# Nanobody substitutions against a bacterial YegP family protein

Target, a bacterial YegP family protein: MSAYFKLFKASNGQYFFTLHSSGNHETVLNASETYHTKQGAQNGIDSVKSNAPAASNYTKQTDASGQYRFRLQAQNNKAIGVSEAYTTAQNRDNGITWVMNNAPGATTVDHT

Starting nanobody, numbered sequentially along the chain: EVQLVESGGGLVQAGGSLRLSCVASGITRDLLYMAWYRQPPGNERDWVATIERDRKKYADSVKGRFTVSRDNAKNTLYLQMNSLEPEDTATYYCWDLITDIWGQGTLVTVSS

Folding the sequences together gives this model.
């Protein structure tokens, strides 16, 4: 399975990235913020790639409405990515495993 | 440090409207991933609405009556509540997904 980051300009003129599965192009992880520069967004992508392999960098979130999510955090405990919502905890956990395995090797598609 | 402060709650007659505000401080990023929850007296918190980048989602019980929005220039999240019913009585909380921080809440009481 392969993955790619999409790097693009958000509607406010700032930069943003998302991580996608190559198979179905669905978004698995979204940047936690927009970036003032393209290099800032690229640094965010690099941070996702370097932090993704360690399970301890993930925080799980579960709400009363049945939405399951996770966040990926950098070394300073700042969130760098946030998942889409999942309807089951198992699918959320599978999403974490997928990011751990696939983000480090993902290429970047520059849509700017 | 990150802090969320809700306001705009109060006593309102059934059929009335209120707009709640949630002001974020200590956050330098755009408020991309935010939600409203409510806690009816003696009950657990229920999800109300979510705003994720440009997407808005609502609990079935509030669809068509409540609208979530955001003003990034003011670091403020809003919940416009129309056609209020006594069942909407609750303490309303805003929540920032990225930091997992909750506000202190604002009480809405809807009388018949």

All structures and effects here come from comparing computed models, not from measurements.

## The loops facing target F16, E33 and R69

Problem: Would R53->Y be worth keeping for binding?

Solution: Not especially; predicted binding barely changes, so the starting nanobody remains the parent sequence. Arginine rests on target F16, while tyrosine also reaches F8 and A10. Losses elsewhere, including binder L97's backbone hydrogen bond to target Q61, may offset this.

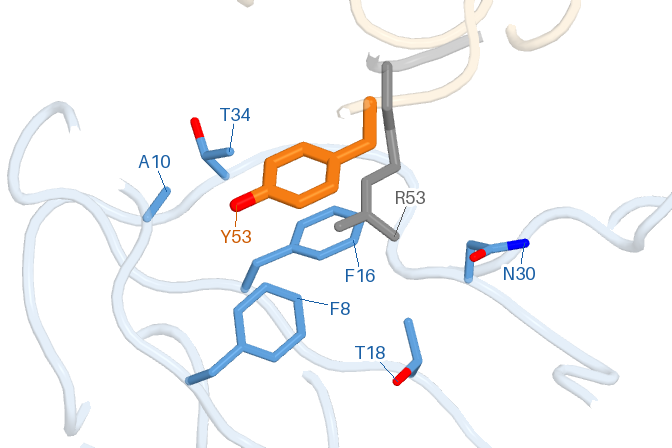
R53->Y near target F8, A10 and F16, with the old side chain gray, the new one orange and target residues blue. Here and below, any dashes link polar atoms that lie close in one sampled model; the text follows the consensus of the predictions, so the two can differ.

Problem: How does L97->M compare with the parent sequence?

Solution: It probably underperforms. Leucine lies against target R69 and V82, and its backbone bonds to Q61 and R71. The mutant has no reliable modelled placement; flexible methionine may fit less well in these surroundings.

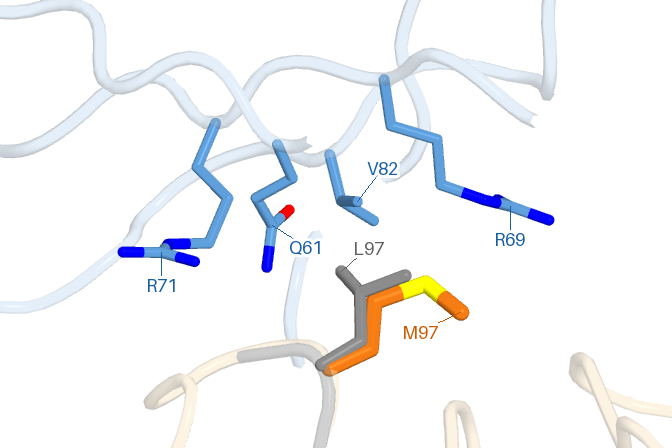
L97->M overlaid on the parent pose, near target Q61, R69, R71 and V82.

Problem: Is L32->I + R53->F + L97->Y expected to increase affinity?

Solution: No; a decrease is expected. The original residues touch target E33, F16 and R69/V82, respectively. Tyrosine might crowd position 97, but the mutant's pose is uncertain and no substitution is isolated.

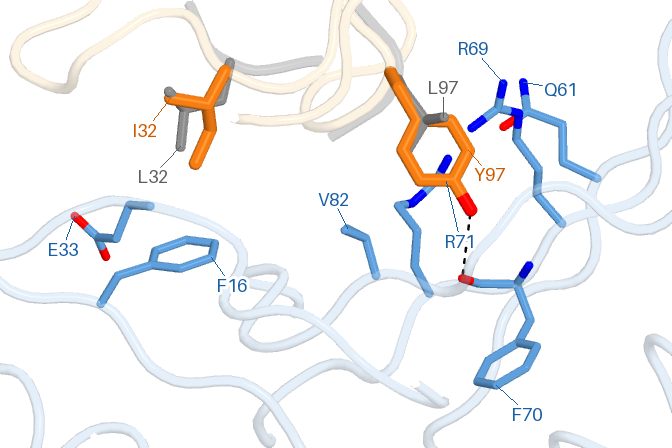
L97->Y and L32->I, with target E33, R69 and V82.

Problem: Does D30->S + Y33->F + E52->H give the target a stronger partner?

Solution: No, a weaker one is predicted, with no dependable pose. Binder D30 makes little contact, but Y33 hydrogen-bonds to the backbone of target A31, and binder E52 forms a salt bridge with target R69. Removing the hydroxyl and the negative charge could cost both interactions.

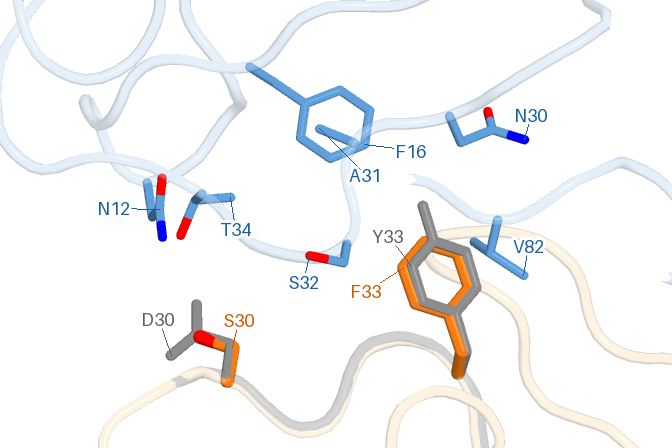
Y33->F and D30->S overlaid on the parent pose, near target N12, A31 and S32.

Problem: Would binding benefit from adopting R29->H + L32->R + E52->R?

Solution: No, predicted binding declines. Binder R29 and L32 originally lean on target E33. The new contacts are uncertain, but reversing the charge at 52 plausibly turns attraction to target R69 into repulsion.

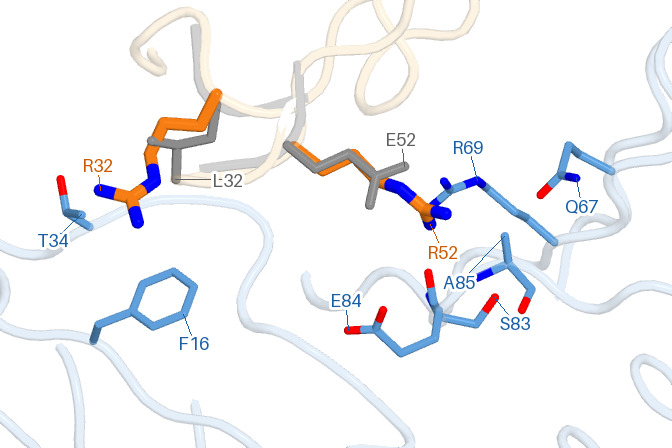
L32->R and E52->R overlaid on the parent pose, near target T34, R69 and E84.

Problem: How does R53->Y + I98->V fare against the parent sequence?

Solution: It probably outperforms it, and becomes the new parent sequence. Binder Y53 trades target F16 for F8, A10 and a hydrogen bond to the S11 backbone. The smaller V98 loses target V82 but keeps S32 and its backbone bond to R71. Since R53->Y alone changes little, the gain seems to need valine, by itself or in combination.

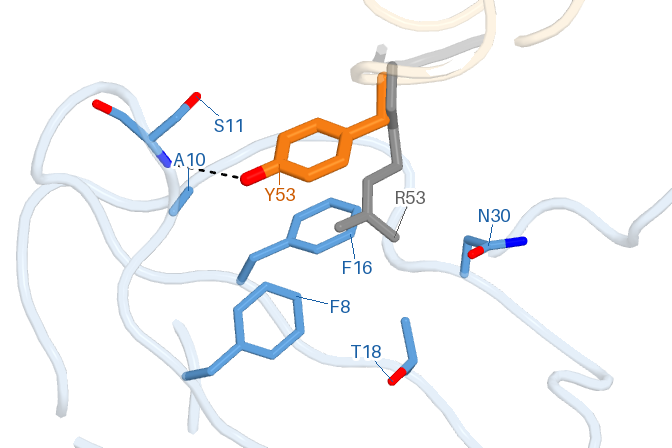
R53->Y beside target F8, A10 and S11.

Problem: Should L32->H + W95->S + D100->S raise affinity?

Solution: No; a large decrease is expected, and the mutant cannot be placed reliably. In the parent, L32 touches target E33, W95 covers target Q61 and R69, and D100 pairs with target R71. Losing that salt bridge along with nonpolar surface may be responsible.

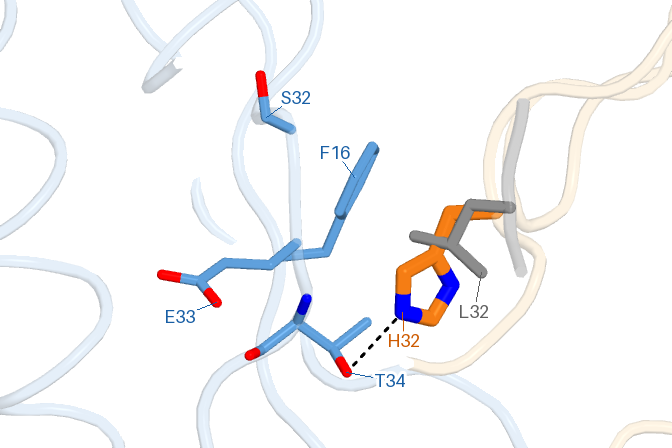
L32->H among target F16, S32, E33 and T34.

## Around target N30 to T34

Problem: Does L32->F + Y33->L + L97->M make a stronger partner?

Solution: Yes, a stronger one is predicted, and all three substitutions carry forward. Position 32 moves from target E33 to N12 and T34. Binder L33 keeps target N30, S32 and V82 but cannot hydrogen-bond to the A31 backbone. Binder Y53 takes over, leaving target S11 for the backbones of A31 and E33, while binder R55 gains a bond to target N30. Methionine retains leucine's contacts; its poorer showing alone suggests that context matters.

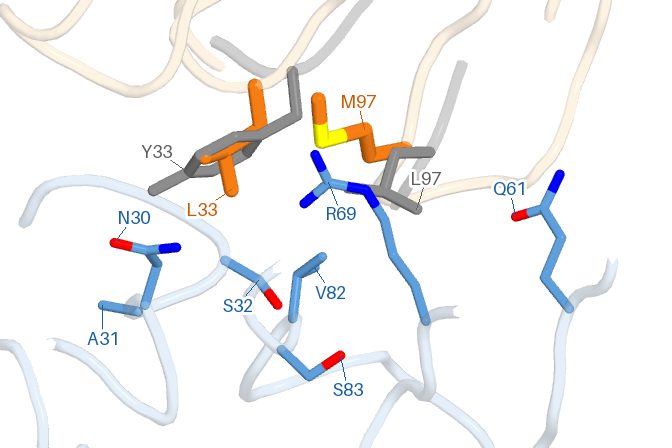
Y33->L and L97->M, with target N30, S32, R69 and V82.

Problem: Would E52->D + Y53->D + M97->I be worth keeping?

Solution: No, predicted binding declines sharply, leaving no trustworthy pose. A shorter acid at 52 may struggle to reach target R69, and aspartate at 53 lacks the ring that meets target F16. Branched isoleucine could also disturb packing against target R69 and V82.

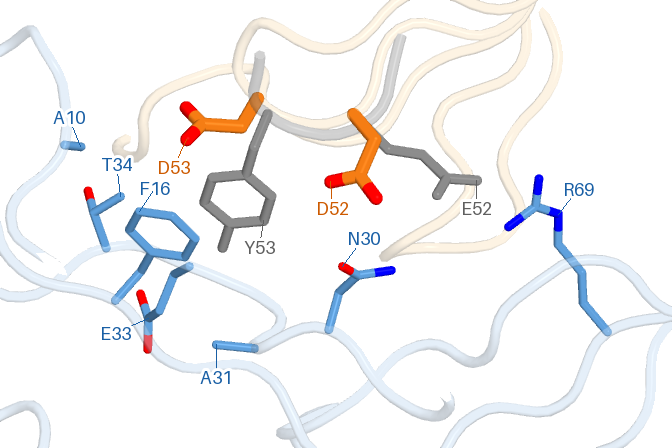
Y53->D and E52->D overlaid on the parent pose, near target F16, A31 and R69.

Problem: How does E52->Q + Y53->H + R55->F compare with the parent sequence?

Solution: It probably underperforms badly. Its geometry is unresolved, but glutamine lacks the charge to pair with target R69, histidine may not reach the target backbone as tyrosine does, and phenylalanine cannot replace arginine's hydrogen bond to target N30.

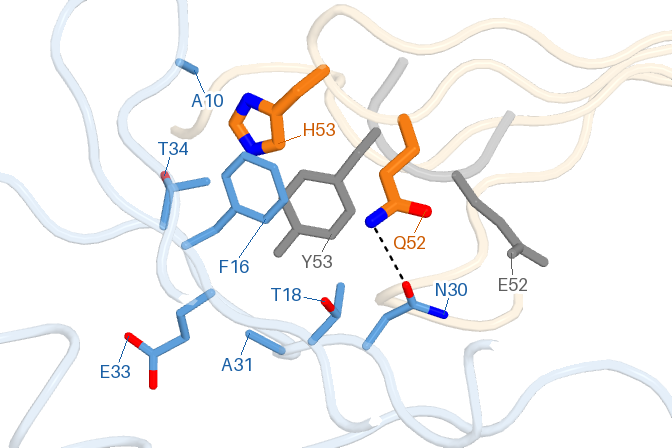
Y53->H and E52->Q, with target F16, N30, A31 and E33.

Problem: Is V98->A expected to increase affinity?

Solution: No; a large drop is expected. Alanine still touches target S32 and gains a backbone bond to R71, while binder M97 loses target V82. Valine's extra bulk may support the loop, though these contacts hardly explain so large an effect.

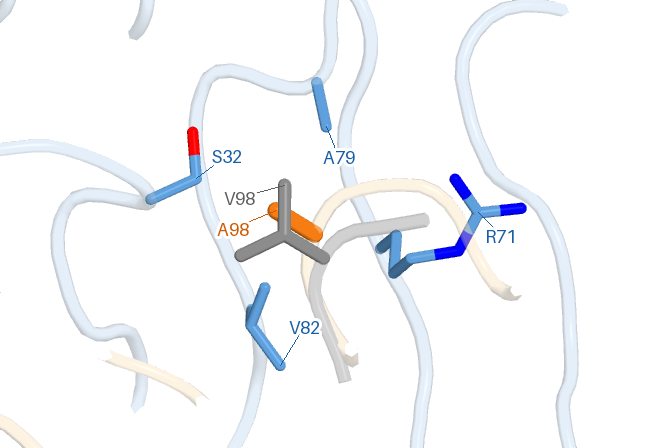
V98->A among target S32, R71, A79 and V82.

## Around target Q61 to R71

Problem: Does W95->Q give the target a stronger partner?

Solution: Yes, a far stronger one is predicted, and it becomes the parent sequence. This CDR3 tryptophan lies against target Q61 and R69, whereas glutamine only grazes Q61; binder M97 also loses target V82. The contacts do not explain the gain. Perhaps a smaller, polar side chain sits more easily beside this polar patch.

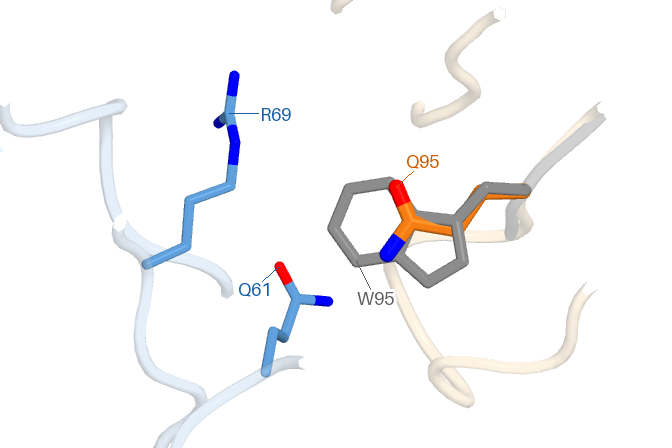
W95->Q beside target Q61 and R69.

Problem: Would L33->G + E52->F + T99->N be worth adopting?

Solution: No, modelled binding falls steeply, without a settled pose. Glycine removes the side chain lying on target N30, S32 and V82. Phenylalanine can reproduce neither glutamate's hydrogen bond to target N30 nor its salt bridge to R69. Either loss could matter, while binder T99 has little contact to lose.

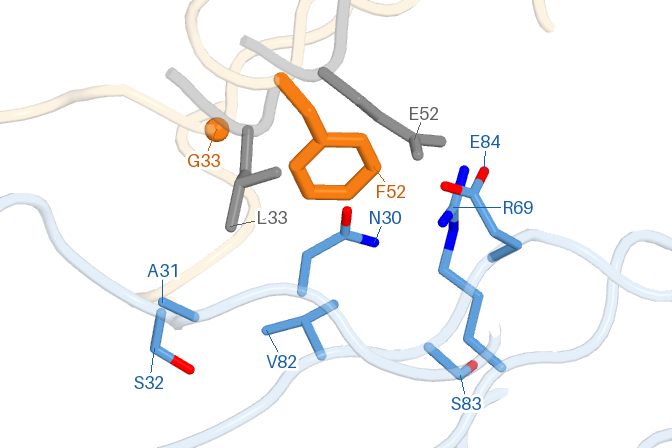
E52->F and L33->G, with target N30, S32, R69 and V82.

Problem: How does E52->D + R55->Y + V98->L fare against the parent sequence?

Solution: It probably does far worse, and its placement is doubtful. Binder E52 and R55 both bond to target N30, and E52 also pairs with target R69, so altered reach may break this network. Leucine may also fit against target S32 less neatly than valine.

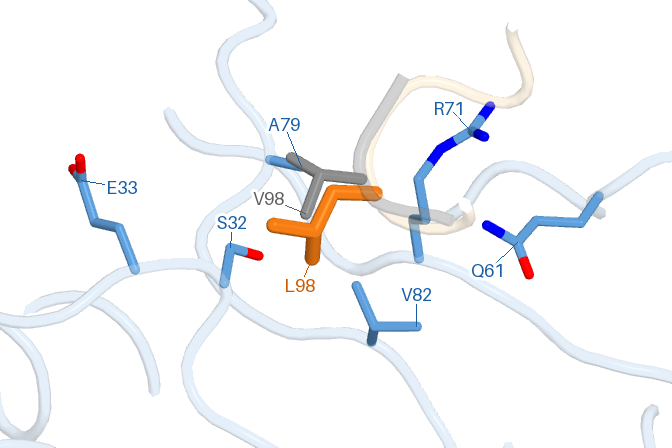
V98->L overlaid on the parent pose, near target S32, R71 and V82.

Problem: Should T50->Y raise affinity?

Solution: No; a large decrease is expected. This CDR2 threonine only brushes target Q67 and R69, and tyrosine adds just a glancing contact with A85. Binder D30 and F32 lose target N12, and binder E52 loses target N30. Despite a new backbone bond from binder R45 to target S65, the bulky ring seems to disturb the fit.

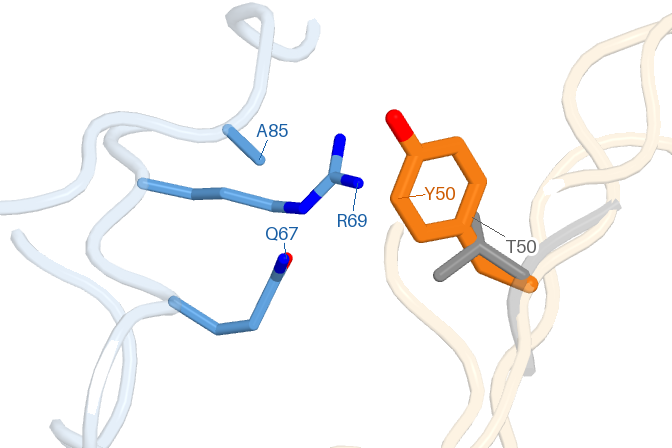
T50->Y near target Q67, R69 and A85.

Problem: Does E52->A + T99->D make a stronger partner?

Solution: No, a much weaker one is predicted. Alanine gives up the bonds to target N30 and R69, and position 99 loses its faint contact with target R71. The binder shifts, bringing its F32 onto target F16, S32 and E33. Losing glutamate is a plausible cause, though not isolated.

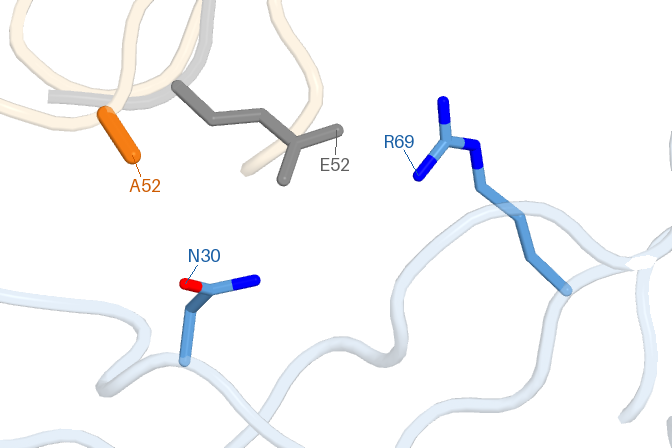
E52->A beside target N30 and R69.

Problem: Would D54->G + D100->N be worth keeping?

Solution: No, predicted binding declines greatly. Binder D100 now rests on target Q61 and T62, hydrogen-bonding to T62's side chain and backbone; asparagine lies against target R71 instead. The carboxylate may be the better acceptor here. Binder D54 scarcely meets target S11, but glycine could loosen CDR2.

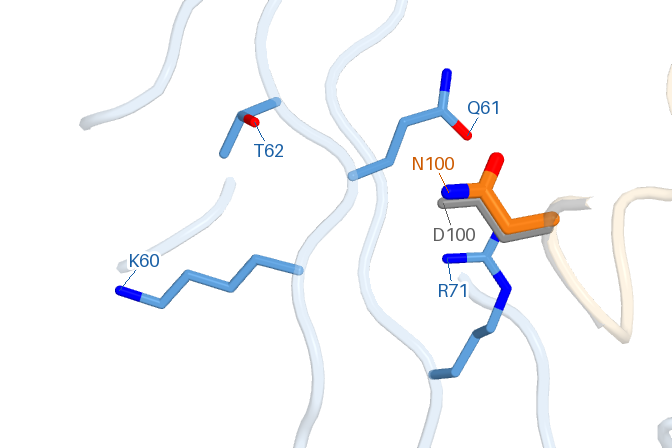
D100->N with target Q61, T62 and R71.

## The whole interface

The best design carries L32->F + Y33->L + R53->Y + W95->Q + L97->M + I98->V and is predicted to bind far better than the start, with a confidently modelled interface.

Its sequence: EVQLVESGGGLVQAGGSLRLSCVASGITRDLFLMAWYRQPPGNERDWVATIEYDRKKYADSVKGRFTVSRDNAKNTLYLQMNSLEPEDTATYYCQDMVTDIWGQGTLVTVSS

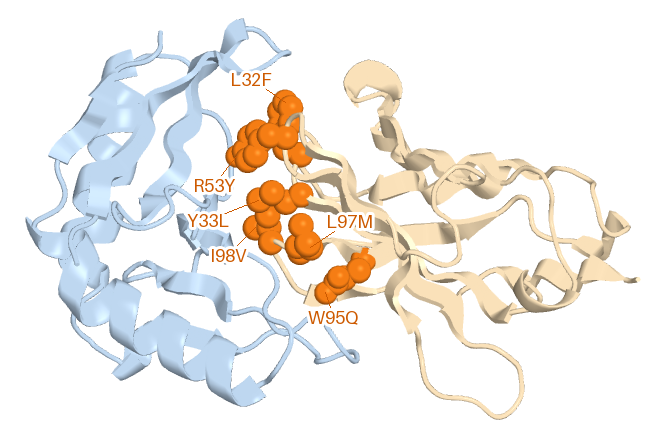
The final complex, with the target pale blue, the binder pale orange and substituted side chains as orange spheres.

The predictions favor polar anchors on the binder: glutamate at 52 for target R69 and N30, arginine at 55 for target N30, and aspartate at 100 for target T62. Tyrosine at 53 offers both a ring for target F16 and a hydroxyl for the A31 backbone. Binder F32, L33, M97 and V98 supply nonpolar packing. Most of these preferences are inferred from combined substitutions.

Single substitutions favor glutamine over tryptophan at 95, and argue against alanine at 98 or a bulky tyrosine at 50. Replacing binder E52 also looks risky: every mutant that does so is predicted to bind worse, although each carries other changes too.